Student: The target is a sterol carrier protein from Roseobacteraceae, possibly just one domain of it.

Target sequence: MTKPTLEEMTAEMRKRVGEDSGFGHTVKFNFGDDGVIFIDAKNVPHVVSNEDNDAETIVNIKFGDFCKISDGSKDPTEAFMAGRMTIDGNVDAGWKLGSIIGPDRA

Starting nanobody, numbered sequentially along its chain: EVQLQASGGGFVQPGGSLRLSCAASGATSSIVFYGWFRQAPGKEREFVSAILLLDRPEHYYADSVKGRFTISRDNSKNTVYLQMNSLRAEDTATYYCAWAVYDPDGKMIYYWGQGTQVTVSS

This is the structural model for those sequences.
Amino acid sequence: MTKPTLEEMTAEMRKRVGEDSGFGHTVKFNFGDDGVIFIDAKNVPHVVSNEDNDAETIVNIKFGDFCKISDGSKDPTEAFMAGRMTIDGNVDAGWKLGSIIGPDRA
Amino acid sequence: EVQLQASGGGFVQPGGSLRLSCAASGATSSIVFYGWFRQAPGKEREFVSAILLLDRPEHYYADSVKGRFTISRDNSKNTVYLQMNSLRAEDTATYYCAWAVYDPDGKMIYYWGQGTQVTVSS
């Protein structure tokens, strides 16, 4: 098994977000040197890309930790409370997004 | 500057109860969450419980403590509590409180209290 690439995780996030989640916001996951995943869930169909656009909410987290949260092996609440994941702008929107893109059935 | 003081730890038998307190001193505004963490010797610090101050407060618990621990808040005393019931030996740890706030630029800042020891043993 190999670690997911940014491209593979972006495709997975696009799948989880779908065309119309009802989320209604823009969010950017900022992985620092490893790039970004940008989500425009304000417009339909939703857009998920790696373009470093401005967003209403920025979630700062290491890519490795994001992958572990995405597959359910790391608790996102723990990462957030410990400061390994921070949410700039709108914590409410960032937190609600977790229920949309959280770990799924295997 | 926010300073946090955790207290209420102690020695208790399995099945017993303790109530932890975390009092803040200093001006606090734009609060994002209040949280409790714990660390047993030789283990990594782990999340226990938090109150996340969204549009309405939401309460979170680690799976290992759900149904046994309750987090609560008294705004008039600037204090957060952790009620710990049905304590088990594996709950033995140093318990830490943490507060997260927004600075004026919208960035999160974390404050940590000193720990209080909880020991569950017969």

Where is the site?

Tutor: It spans target residues 75 to 96: a helix bearing F80 and M81, a strand from T86 to D88, a loop at G89, and another helix bearing V91, D92 and W95. All structures and outcomes here are computed, with nothing measured in a lab.

Student: How does a design with the nanobody mutations V32L, E58L and Y110V compare with the start?

Tutor: The combination is expected to hurt. Originally, V32 rests on the target's F80 and V91, E58 grazes W95, and Y110 hydrogen-bonds to the F80 backbone. The variant has no reliable pose, and no single mutation can be blamed.

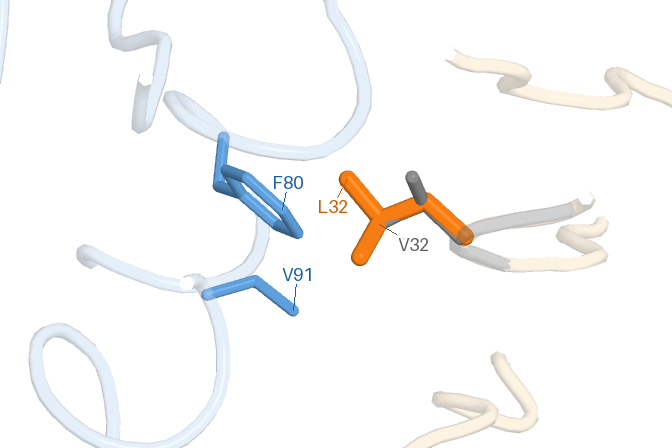
V32L, overlaid on the earlier pose, beside F80 and V91, with the old side chain gray, the new one orange and target residues blue. The close-ups each come from a single predicted structure, whose polar contacts are dashed; some don't hold up in repeat predictions, and the text doesn't count them.

Student: What about Y110D alone, in CDR3?

Tutor: The predicted effect is negative, and the placement becomes uncertain. Tyrosine lies against the target's G83 while bonding to the F80 backbone. Short, charged aspartate probably can do neither.

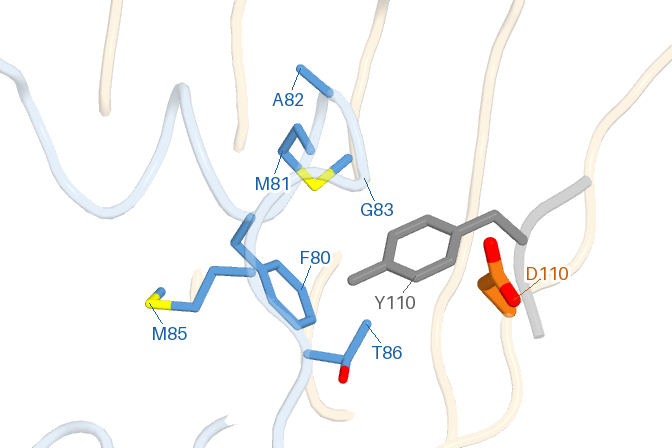
Y110D near the target's F80, M81 and G83.

Student: And L52W, in CDR2?

Tutor: It is expected to hurt as well. Leucine fits against the target's F80 and W95, whereas tryptophan yields no dependable pose. Its double ring may be too bulky beside those aromatics.

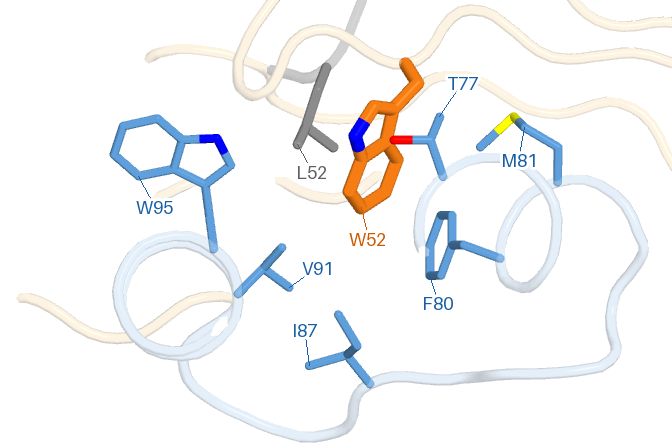
L52W with the target's F80, M81 and W95.

Student: What does the nearby L54Q do?

Tutor: Its predicted effect is negative. Leucine covers the target's V91, D92 and W95, and with glutamine the complex is no longer modelled convincingly. A polar amide plausibly suits this largely greasy patch less well.

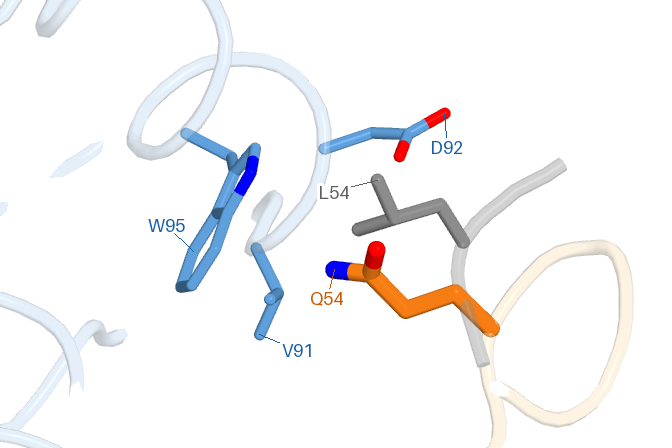
L54Q beside the target's V91, D92 and W95.

Student: How does F33G, in CDR1, fare?

Tutor: It is expected to help greatly, and this design becomes the incumbent, the best so far. Phenylalanine presses on the target's F80 and M81, while glycine only brushes M81. The nanobody's A100 now reaches M81, its F47 and A50 leave it, and its Y102 loses a hydrogen bond to the V91 backbone. Those contacts hardly explain such a gain, but the ring may have kept the helix from settling in.

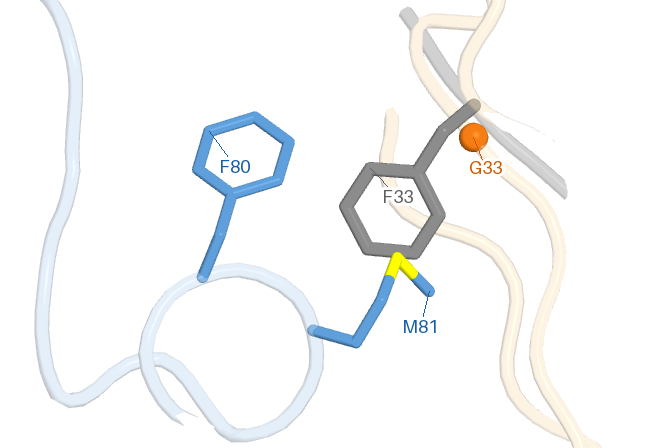
F33G next to the target's F80 and M81.

Student: Keeping G33, what happens with G35Y?

Tutor: The predicted effect is strongly negative. Glycine just skims the target's M81, and tyrosine leaves no credible pose. The ring probably takes up space that the methionine needs.

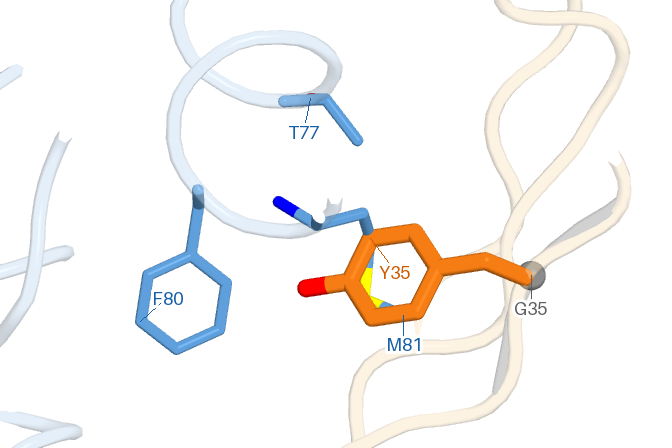
G35Y, overlaid on the earlier pose, with the target's T77, F80 and M81.

Student: What about Y110F?

Tutor: That mutation is expected to hurt. In the incumbent, tyrosine touches the target's F80, M81, G83 and T86. Phenylalanine keeps the first three but loses T86 and the hydrogen bond to the F80 backbone. The two residues differ only by a hydroxyl, so that group appears to matter.

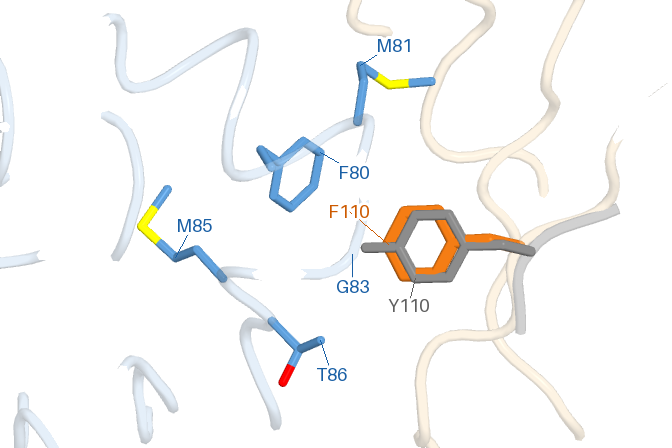
Y110F among the target's F80, M81, G83 and T86.

Student: And L54N?

Tutor: Expect it to hurt badly. The incumbent's leucine leans on the target's W95, while the asparagine variant cannot be placed reliably. As with glutamine, trading hydrocarbon for an amide probably weakens the packing.

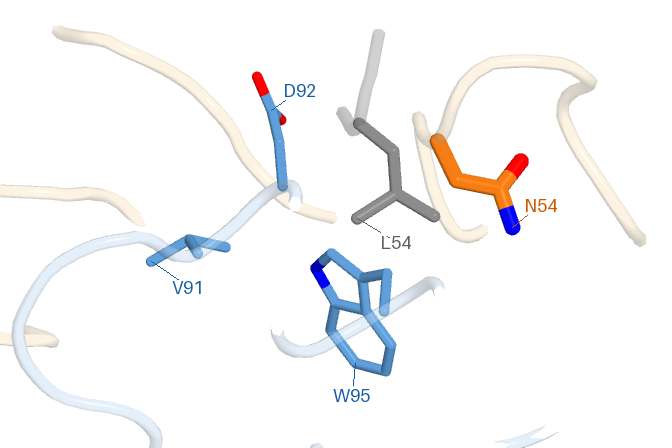
L54N facing the target's V91, D92 and W95.

Student: What comes of G106P, in CDR3?

Tutor: The predicted effect is neutral, so the incumbent stays. Glycine only grazes the target's D88, and proline makes no lasting contact. The nanobody's Y102 loses its hydrogen bond to the I87 backbone, apparently at little cost.

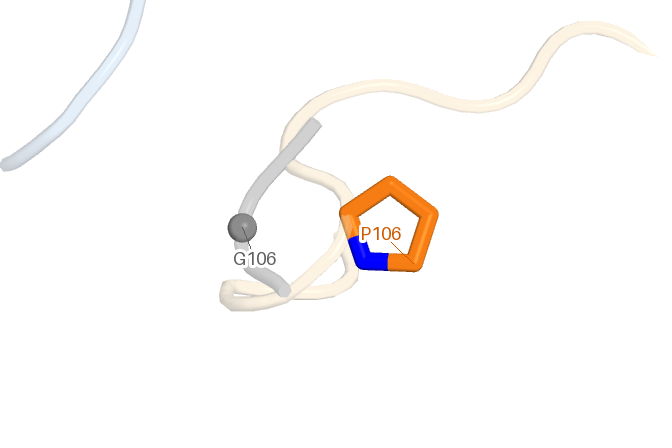
G106P, with no target residue close enough to draw.

Student: How about Y110L?

Tutor: It is expected to hurt. Leucine touches the target's M81 and A82, but gives up F80, G83, T86 and the hydrogen bond. Being hydrophobic does not seem sufficient here.

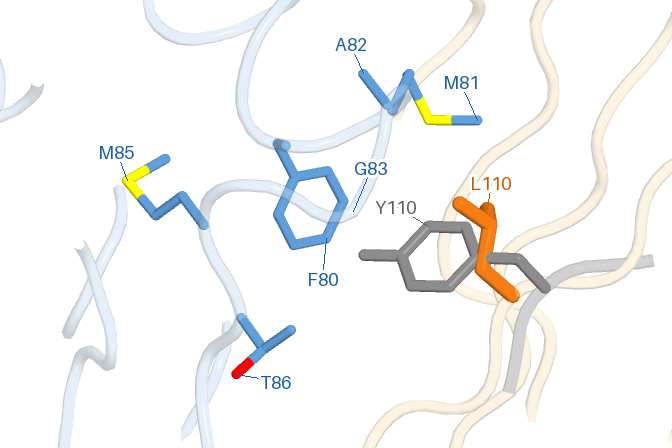
Y110L alongside the target's F80, M81, A82, G83 and T86.

Student: What does Y102Q do, in the same loop?

Tutor: The predicted effect is positive, and Q102 joins G33 in the incumbent. Tyrosine bonds to the target's I87 backbone and rests on V91, whereas glutamine bonds to the G89 backbone. The nanobody's G106 also gains a backbone-to-backbone hydrogen bond with G89, and its W112 meets A82. The slimmer side chain may let CDR3 settle against the target's loop.

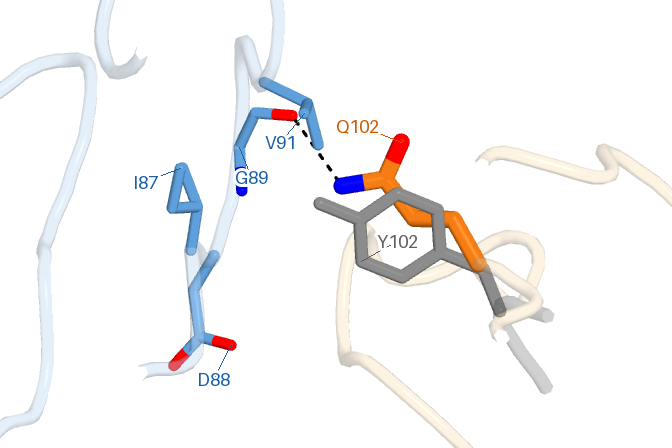
Y102Q near the target's I87, G89 and V91.

Student: And S30R, L52I and M108T together?

Tutor: They are expected to help, and all three enter the incumbent. Where serine has no stable partner, R30 forms a salt bridge with the target's D92. I52 keeps leucine's contacts with F80, M81 and W95 and adds T77. T108 trades methionine's packing on F80, T86 and I87 for hydrogen bonds, one to the I87 backbone and one from its own backbone to D88. Each change is chemically plausible, but their shares cannot be separated.

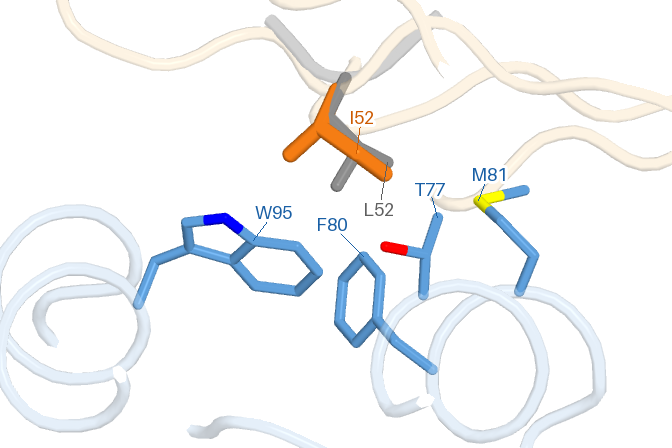
L52I with the target's T77, F80, M81 and W95.

Student: What about L54I, A100V and G106Y on that design?

Tutor: No real change is predicted, and the incumbent stands. I54 adds the target's F80 and V91 to leucine's D92 and W95. V100 touches F80 and M81 as alanine does, and Y106 keeps the G89 backbone bond while also lying against that residue. Losses elsewhere, including the hydrogen bond from the nanobody's Y60 to W95, may offset the additions.

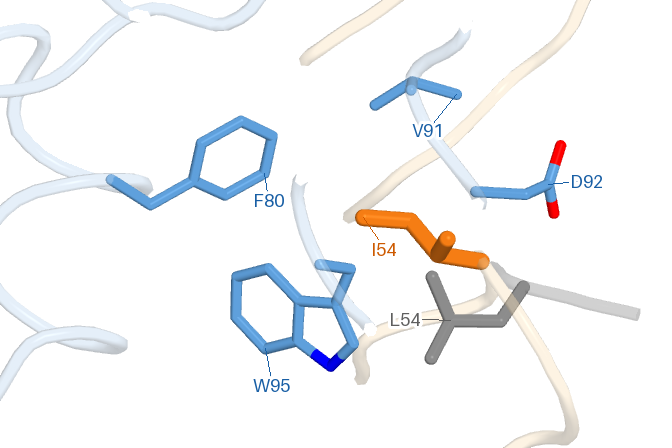
L54I beside the target's F80, V91, D92 and W95.

Student: And G106Y with Y34S and P104S?

Tutor: The predicted effect is again neutral, so none is kept. Nanobody position 34 only skims the target's M81 either way, and 104 has no steady partner. Y106 adds packing on G89 and preserves the backbone bond, which needs no particular side chain.

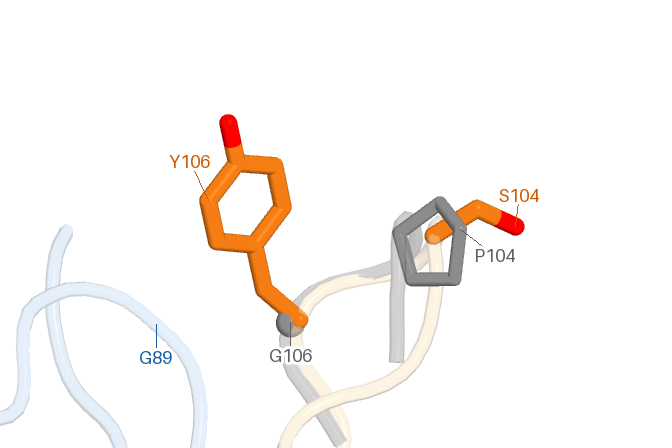
G106Y and P104S with the target's G89.

Student: What does A100V do by itself?

Tutor: It is expected neither to help nor to hurt. Both residues contact the target's F80 and M81, so there seems to be room for valine, but no reward. Elsewhere the nanobody's A50 and L54 gain contacts while V32 and Y60 lose some. A100 stays.

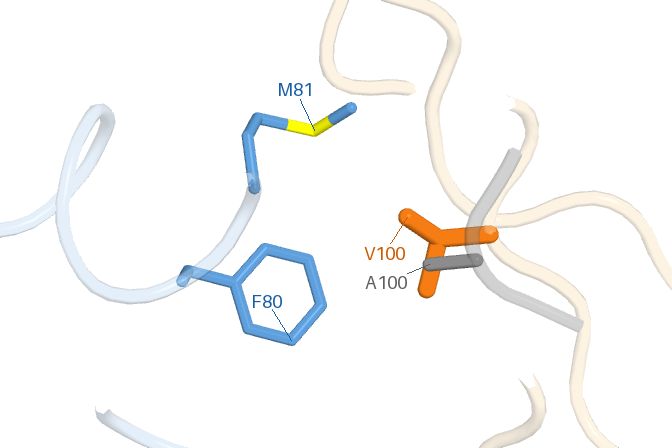
A100V against the target's F80 and M81.

Student: And L54I by itself?

Tutor: The prediction is essentially unchanged, and L54 stays. Isoleucine again reaches the target's F80 and V91, but the nanobody's V32 leaves V91, F47 leaves T77, and Y60 loses its bond to W95. This looks like an even trade between similar hydrophobic residues.

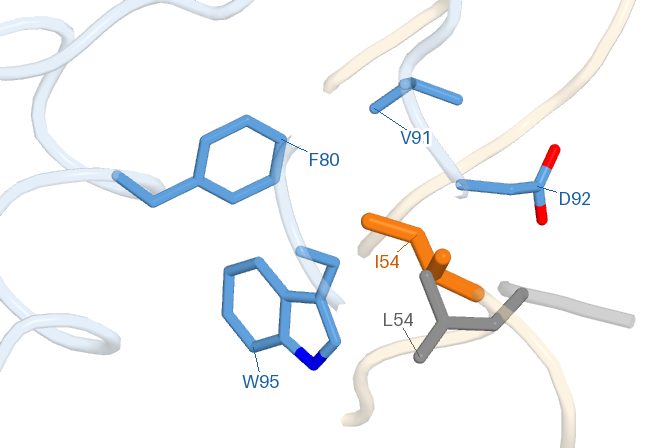
L54I among the target's F80, V91, D92 and W95.

Student: How do R30N, Y34I and L54N fare together?

Tutor: Their predicted effect is negative. N30 loses the salt bridge to the target's D92, and N54 merely brushes D92 and W95, where leucine sits firmly. Position 34 still only grazes M81, and the nanobody's Y60 lets go of W95. This agrees with the earlier L54N result, though no mutation is isolated here.

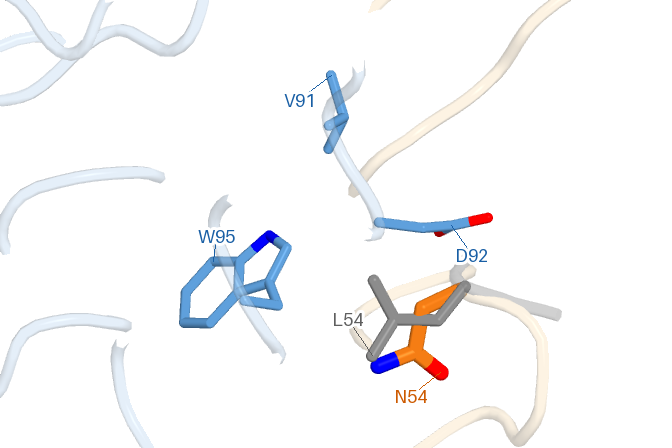
L54N near the target's V91, D92 and W95.

Student: Which design is best overall?

Tutor: The one carrying S30R, F33G, L52I, Y102Q and M108T. It is predicted to be far better than the start, with a moderately confident interface.

Final sequence: EVQLQASGGGFVQPGGSLRLSCAASGATSRIVGYGWFRQAPGKEREFVSAIILLDRPEHYYADSVKGRFTISRDNSKNTVYLQMNSLRAEDTATYYCAWAVQDPDGKTIYYWGQGTQVTVSS

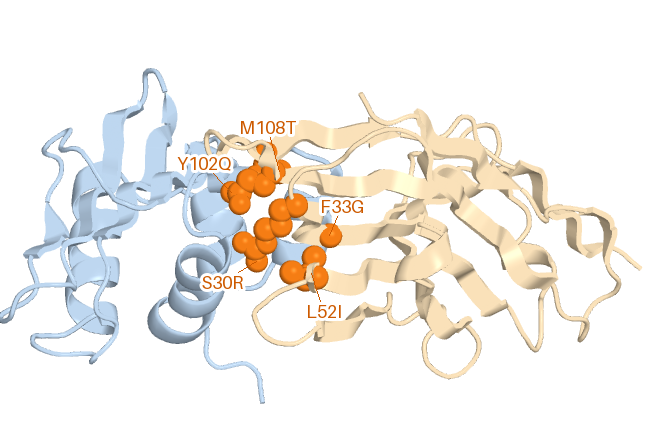
The final complex, with the target pale blue, the nanobody pale orange and side chains that differ from the start as orange spheres.

Student: So what does this target want from a binder?

Tutor: The predictions favor hydrophobic cover of modest size over the target's F80, M81, V91 and W95: valine at nanobody position 32, isoleucine at 52, leucine or isoleucine at 54, and alanine or valine at 100. Framework residues F37, F47 and Y60 extend that cover along the helices. Glycine at 33 and 35 appears to leave the first helix room.

They also favor hydrogen bonds to the target's backbone, from Y110 to F80, Q102 and G106 to G89, and T108 to I87. Salt bridges line the edge, pairing the nanobody's R30, D55 and K107 with the target's D92, K96 and D88, though none is tested alone.

They disfavor the aromatic rings tried at 33, 35 and 52, amides at 54, and every replacement tried for Y110. Extra contacts alone do not guarantee a better prediction.